The starting design is a 78-residue helical minibinder, modelled against the strands and loops of a bacterial gamma carbonic anhydrase family protein.

Target sequence: MPFLEAEMQTIDESVYLSPTAQIYGRVQIGEGSSVWPNAVIRSEAQQVEIGRYTNIQDFVMIHVGYDAPTRVGDFCSITHHAILHGCTVGDQCLIGINATLMDGAVIGAGSIVAGGAFITEGSEFPERSIIAGVPARRIKERDSAQANRLNAWQYHRNAQAYRAGDHRAWTGPEYERWLSHLQEEVAQDLDLKRLESQKLKASPSTP

Starting binder: SSDYFSKDEFLEILARYAADLTDEEREQYEEIIDATMKEHEESLDSGDDQEVQDQRFIDTVFDKLEKNPKLFNALIIQ

Here is the predicted structure of the unmutated complex.
């Protein structure tokens, strides 16, 4: 008997889903996130949880291990061709192009995984790390949270433009003025305060 | 040891990404590396152990990259 996807999936209404994205199984995707062309998310076992304002870029593959769910936090960028397989990524991380994260890998919040890095099974990296290499190792401690959150906002803006059929929004004076304002807000965490206020207003009242 | 990342390993990783830079970006990248190598060579007699010197090299490169967001994006975010 086919399983009803709507009962296994909670994908917020605001999420941009590219027409060529493929999503199967138990998947949760939070407010403001985006899934770009030819990304594949499959969770036939376990589950995939993706937070708010997180972008899953073109050609990303997200799967699970038999005993290893995949979790990605808020304000993350999972960049082109990355492979996430049974791993946990904390908030405000950037996963570089063609990086591979294997079962049980843990990337702490505010981190960057450099392009092409291979995170072996069970590897755990603390918050605020720069991680690179094959096999990957921690290069240095660096708090990348604000920079990564800024990148995630830019992808969110572009995703909403794509959702409206506008493929030319990531350029020009309007974009540049918006970016300049956003940079000031992110530096003061005003963007986070706005989101928390919106969450309170949007929460359905119990009875 | 597995507790630190050597200067040479770091340079190998960066060199792979530098192959895809534009001419302007490559000039900026090479300027950063050359300047940091000079600073590193001048500090070799400091008495600091190798791990400290390697980490300082890596930190200095990232500090300079932060001042050049276009180049930082080309090397790290791609």
């Amino acid at each position: 008997m086919p399983f009803l996807e709507a009962e296994m999936q909670t994908i917020d209404e605001s999420v941009y889903l590219s027409p060529t994205a493929q999503i199967y199984g138990r998947v949760q995707i939070g407010e403001g996130s985006s899934v770009w062309p030819n990304a594949v998310i499959r969770s036939e076992a376990q589950q995939v949880e993706i937070g708010r304002y997180t972008n899953i870029q073109d050609f990303v593959m997200i799967h699970v291990g038999y005993d290893a769910p995949t979790r990605v936090g808020d304000f993350c960028s999972i960049t082109h061709h990355a492979i996430l397989h049974g791993c946990t990524v904390g908030d405000q991380c950037l996963i570089g192009i063609n990086a591979t994260l294997m079962d049980g890998a843990v990337i702490g919040a505010g981190s960057i995984v450099a392009g092409g890095a291979f995170i072996t099974e069970g590897s755990e990296f603390p918050e605020r790390s720069i991680i690179a290499g094959v096999p990957a190792r921690r290069i240095k401690e660096r708090d990348s949270a604000q920079a990564n959150r800024l990148n995630a906002w830019q992808y969110h803006r572009n995703a909403q433009a794509y959702r409206a059929g506008d493929h030319r929004a990531w350029t020009g004076p309007e974009y540049e003025r918006w970016l300049s304002h956003l940079q000031e807000e992110v530096a003061q965490d005003l963007d986070l305060k706005r989101l928390e206020s919106q969450k309170l207003k949007a929460s359905p009242s119990t009875p | 040891s597995s507790d630190y990342f050597s200067k040479d390993e770091f340079l190998e990783i960066l060199a792979r990404y530098a192959a895809d830079l534009t001419d302007e970006e490559r000039e900026q990248y090479e300027e950063i590396i050359d300047a940091t190598m000079k600073e590193h060579e001048e500090s070799l007699d400091s008495g600091d152990d190798q791990e400290v010197q390697d980490q300082r090299f890596i930190d200095t490169v990232f500090d300079k990259l932060e001042k050049n967001p276009k180049l930082f994006n080309a090397l790290i975010i791609q």

Near the binder's N-terminus, Y4, F5 and E9 gather around target R137, while F5 and F10 touch target I139. Further along helix 1, I13 and Y17 meet target A132 and G115. Helix 3 sets F62 against target I130 and K140, flanked by salt bridges from D59 to target K140 and from E66 to target R142. Helix 4 and the tail reach target I112, L94 and I97.

Structures and outcomes alike are computed rather than measured, each effect reflecting how a model rates the predicted interface. Every mutant is built on, and compared with, the best design so far, the incumbent.

Put simply, F62E makes the binder stick far less tightly in the prediction. The phenylalanine lies against target I130 and K140, and with glutamate there the binder has no reliable placement. A possible pairing with the lysine apparently cannot repay losing the ring and putting a charge beside an isoleucine.

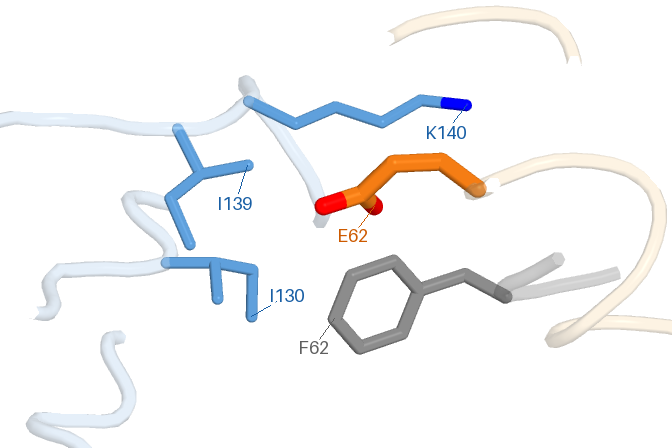
F62E beside target I130, I139 and K140, with the old side chain gray, the new one orange and target residues blue. Dashes in these pictures mark polar contacts in a single prediction; a bond that most other predictions lack is treated as absent in the text.

If F5I and F72V are applied together, predicted binding stays about flat, and neither is kept. In the N-terminal loop, I5 holds target I139 but lets go of R137. In helix 4, V72 loses the ring's contacts with target I112 and R142. Neither ring seems essential, though opposing effects could be cancelling.

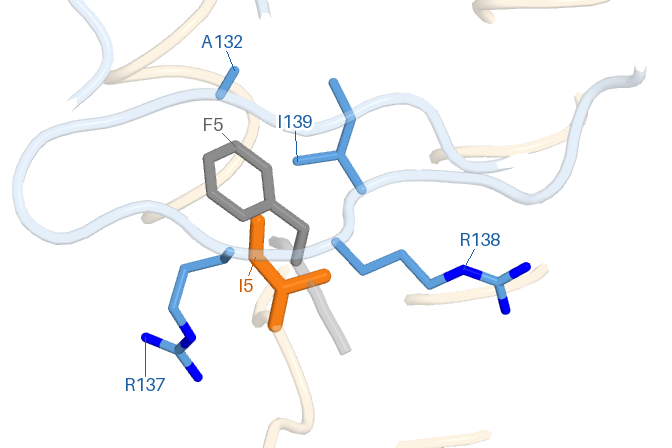
F5I with target A132, R137, R138 and I139.

The mutant carrying I58Q and I77N should bind less tightly than the incumbent. I58 in helix 3 only grazes target I139, while I77 in helix 4 rests on target L94. With both replaced by amides, the docking becomes uncertain. Lost hydrophobic packing is a plausible cause, but either site could be responsible.

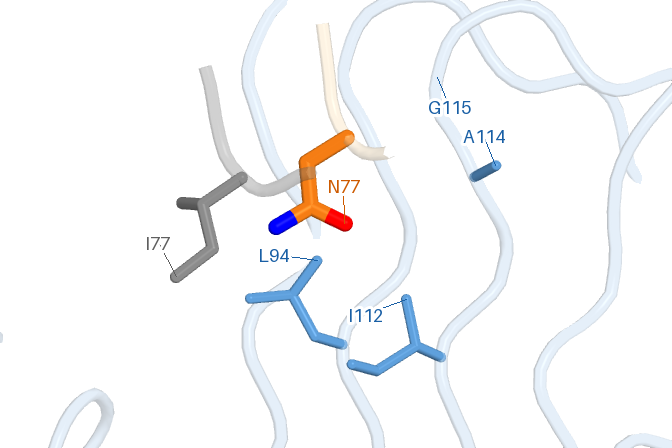
I77N with target L94, I112, A114 and G115.

With F62R, the binder is predicted to bind far less readily. No convincing arrangement replaces the ring's packing on target I130 and K140. Arginine might repel that lysine, but since glutamate fails too, the simpler inference is that this site needs a nonpolar side chain.

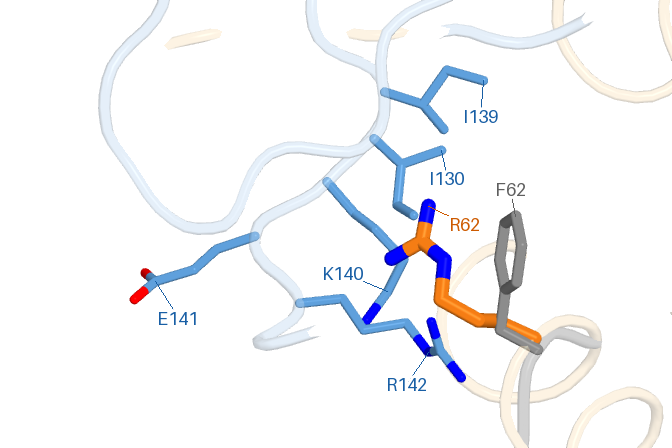
F62R, overlaid on the earlier pose, with target I130, I139, K140, E141 and R142.

In short, E9P greatly loosens the modelled grip. The glutamate's salt bridge to target R137 is removed, and the binder no longer settles into a clear position. Proline also lacks a backbone NH and may distort helix 1, so charge need not be the whole explanation.

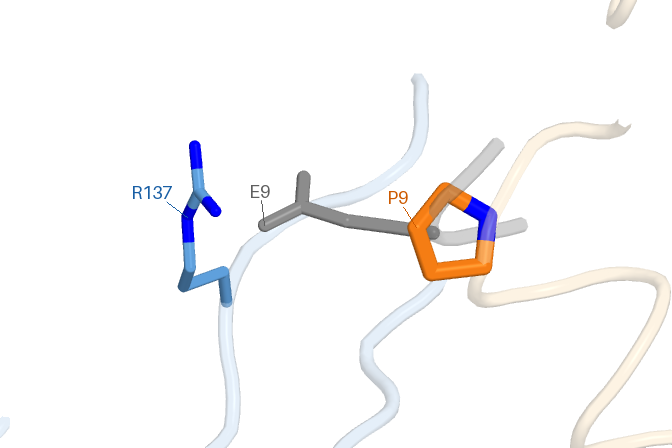
E9P, overlaid on the earlier pose, with target R137.

If E66R goes in, binding is expected to drop. E66 both leans on target R142 and forms a salt bridge with it, whereas the mutant cannot be placed with confidence. Turning an attractive pair into neighbouring positive charges is the likely trouble.

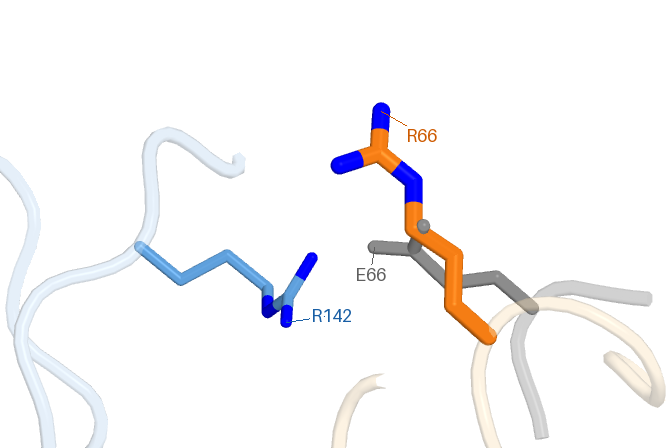
E66R with target R142.

The E66D mutant should bind more tightly than the incumbent, and takes its place. Aspartate keeps the salt bridge to target R142 while giving up the packing, and binder I76 gains a backbone-to-backbone hydrogen bond with target G115. Perhaps the shorter acid lets helix 4 seat more closely.

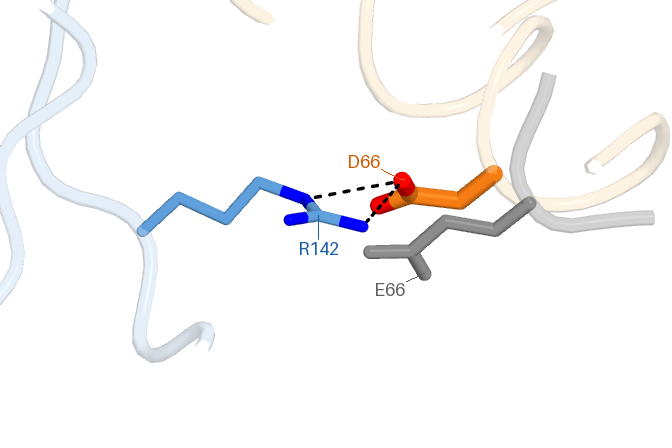
E66D with target R142.

Add F5V, and the modelled binder engages the target more readily, so this mutation is carried forward too. In the incumbent, F5 spreads over target R137, R138 and I139, while valine touches only R137. Elsewhere, binder I13 now reaches target R137, and binder Y17 gains packing on target A132 and a hydrogen bond to the G133 backbone. Less bulk in the loop may let helix 1 settle in.

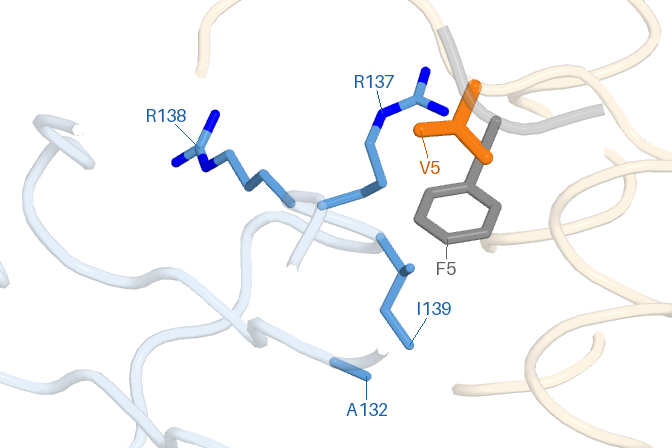
F5V with target A132, R137, R138 and I139.

Taken together, Y4H and T22N leave the predicted grip much as before, and the incumbent stays. H4 retains the backbone hydrogen bond to target R137, and loop position 22 makes no lasting contact either way. Binder I77 gains target I112, but I13 loses target R137 and I76 loses target A114 and G115, with no clear net effect.

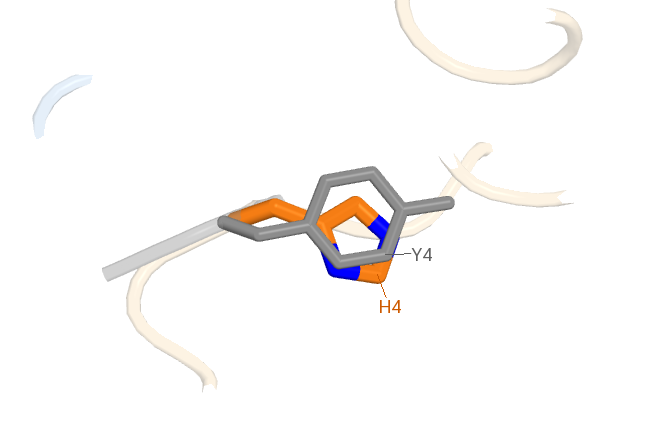
Y4H, with no target residue near enough to draw.

If Q78N is applied, computed binding holds about level, and the mutation is not kept. The binder's last residue only brushes target I97 in both incumbent and mutant, so shortening its amide side chain presumably has little to disturb.

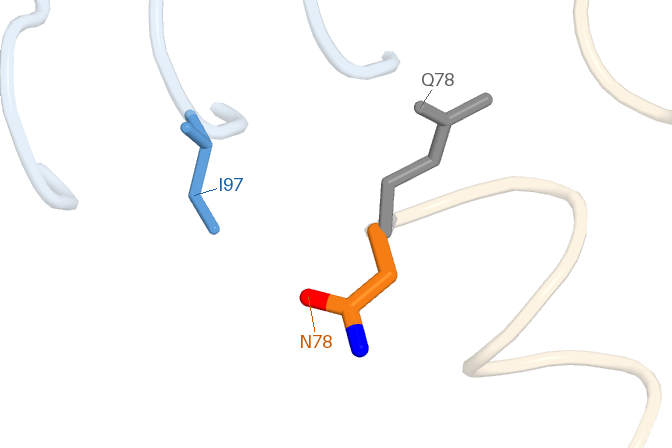
Q78N with target I97.

The E9D mutant should bind about as well as the incumbent, which remains. Aspartate preserves the salt bridge to target R137, although binder I13 slips off that arginine. Charge seems to matter more here than reach.

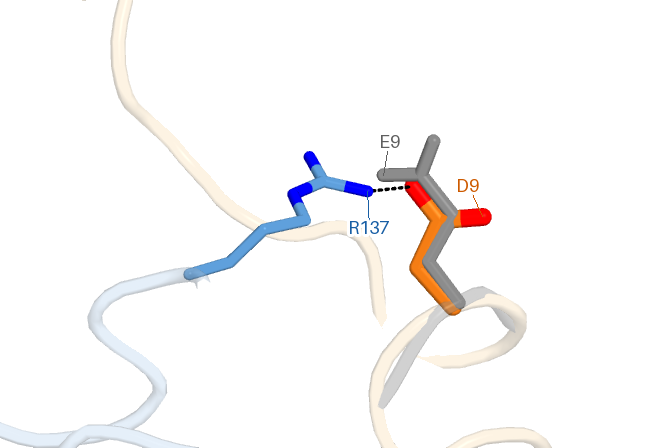
E9D with target R137.

With I58W, the binder is expected to bind far less readily. Isoleucine lightly touches target I139 and K140, and tryptophan just skims I139. That small change does not explain so large a loss, though the bulky indole could upset the binder's own packing around helix 3.

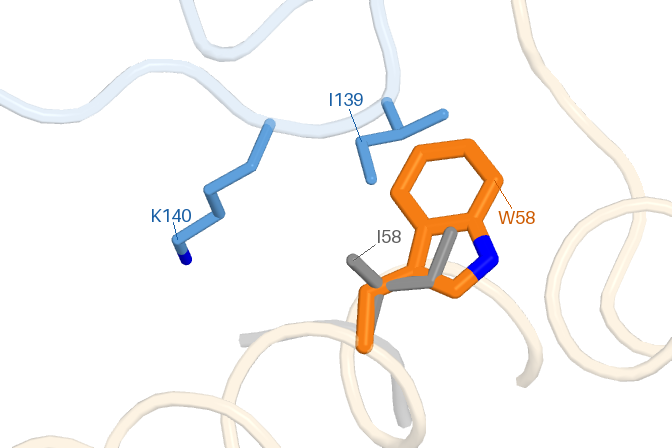
I58W with target I139 and K140.

Put simply, V5L leaves the binder sticking about as before in the model, and valine is retained. Leucine trades target R137 for I139, while binder I76 loses its packing on target A114. The loop appears to accept either aliphatic side chain.

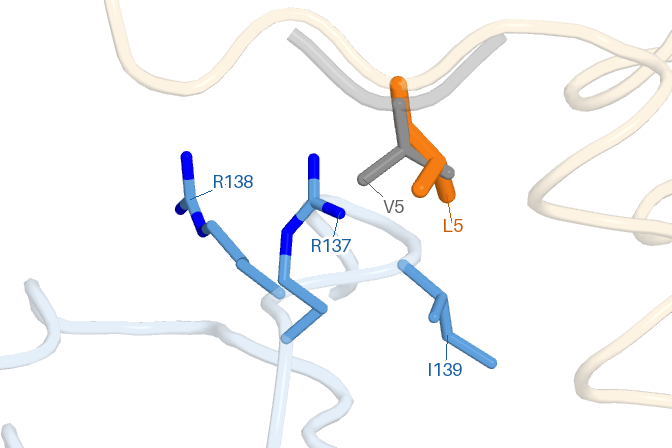
V5L with target R137, R138 and I139.

If V5D is introduced, predicted binding falls steeply. Valine rests against target R137, but aspartate makes no stable target contact, despite the positive charge nearby. Position 5 probably serves to supply nonpolar surface, as phenylalanine, isoleucine, valine and leucine all can.

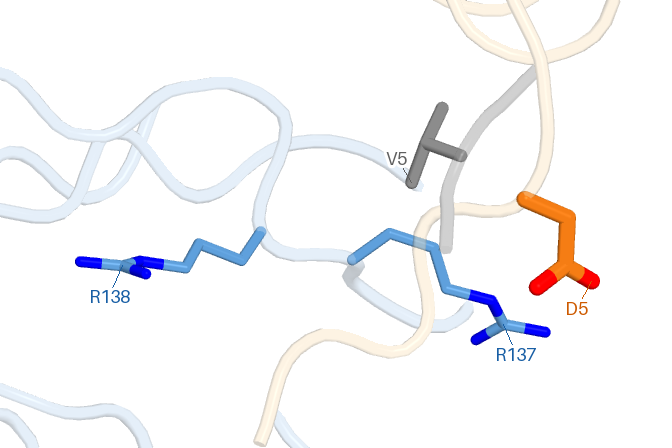
V5D with target R137 and R138.

The E9N mutant should bind less tightly than the incumbent. The salt bridge to target R137 dwindles to a glancing touch, and binder I13 leaves that arginine too. Similarly sized aspartate also loses the I13 contact without penalty, which points to the missing charge.

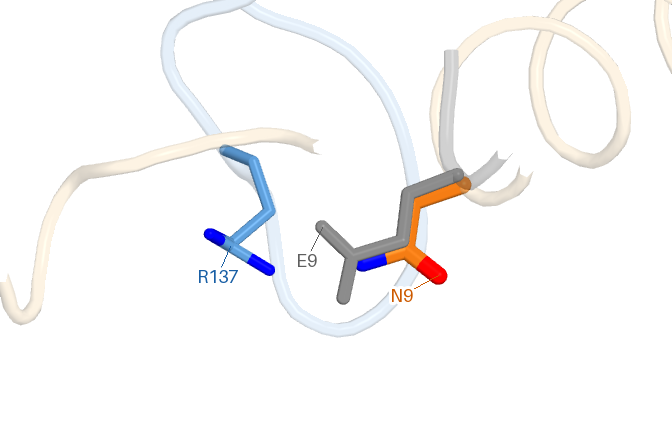
E9N with target R137.

With I76W and I77V in helix 4, the binder is predicted to bind much as before, and neither is adopted. W76 keeps target A114 and reaches I139, but loses the backbone hydrogen bond to target G115. V77 still sits on target L94. The added packing may offset the lost bond.

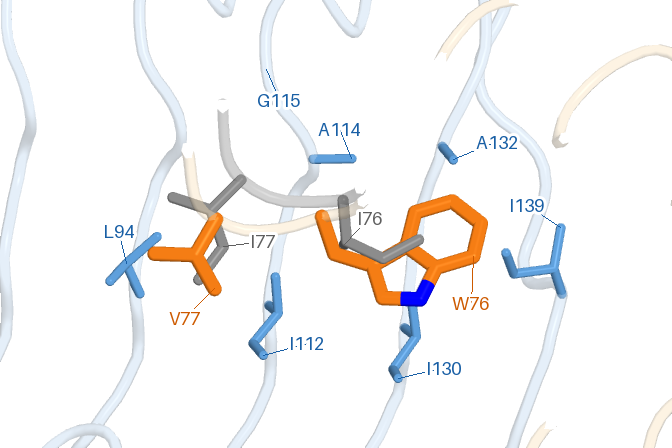
I76W and I77V with target L94, I112, A114, G115, I130, A132 and I139.

Together, D20K and V61F make the binder stick more tightly in the prediction, giving a new incumbent. Neither position, in helices 1 and 3 respectively, holds a target contact before or after, yet binder I77 gains a backbone-to-backbone hydrogen bond with target I97. The effect looks indirect, perhaps through internal packing or surface charge, and cannot be assigned to either mutation alone.

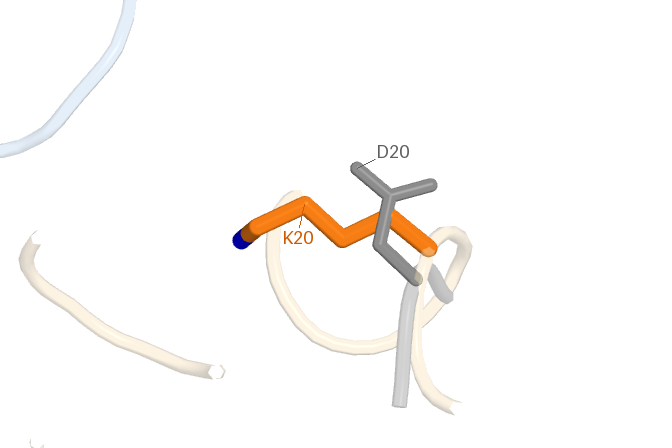
D20K, with no target residue near enough to draw.

If E9R is applied, binding is expected to go down. The salt bridge gives way to a positive charge close to target R137, and binder Y4 loses its backbone hydrogen bond to that residue. Repulsion plausibly loosens this end of the interface.

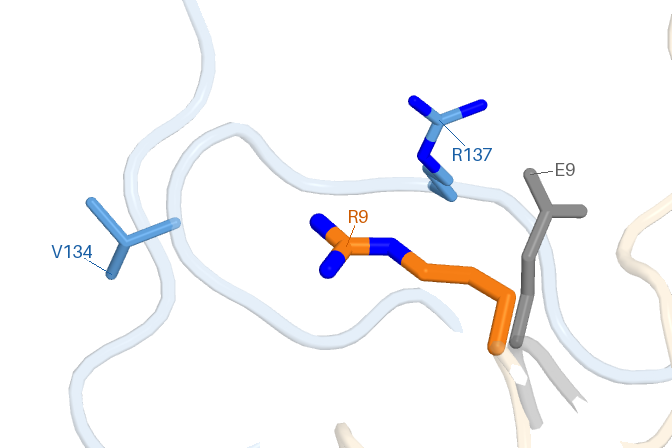
E9R with target V134 and R137.

The best design overall carries F5V, D20K, V61F and E66D. Its interface is modelled with confidence, and it is predicted to bind far better than the start.

Final binder: SSDYVSKDEFLEILARYAAKLTDEEREQYEEIIDATMKEHEESLDSGDDQEVQDQRFIDTFFDKLDKNPKLFNALIIQ

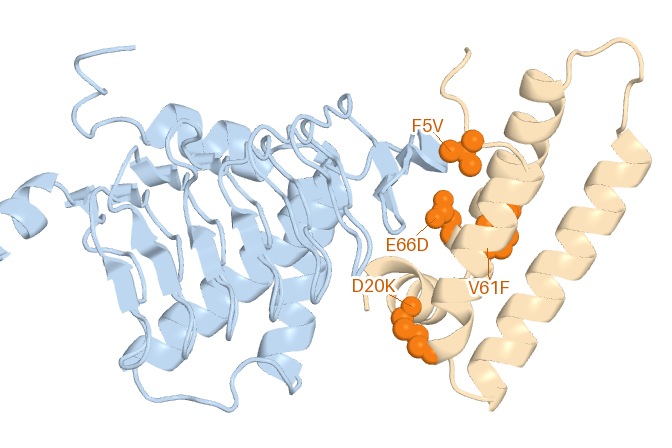
The final complex, with the target pale blue, the binder pale orange and the side chains changed by F5V, D20K, V61F and E66D as orange spheres.

Against this target, the predictions favor nonpolar packing bordered by acids that meet its basic residues. Binder F62 covers target I130, I139 and K140, and tolerates neither charge tried. Binder position 9 wants an acid of either length for target R137, and position 66 does best with aspartate for target R142. Position 5 suits a modest aliphatic side chain such as valine or leucine.

Binder F10, I13 and Y17 add packing along helix 1, and D59 pairs with target K140, although no mutant tests them. The gains coincide with new hydrogen bonds from binder Y17, I76 and I77 to the backbone of the target's loops, so how the helices seat appears to matter, and positions away from the interface deserve attention. Binder positions 4, 22, 72, 76 and 78 show some latitude, mostly in paired mutations.

The predictions argue against charge at binder position 62, aspartate at 5, tryptophan at 58, and polar residues at 58 and 77 together. They also disfavor proline or a neutral amide at 9, and arginine at 9 or 66, where it would face one of the target's own.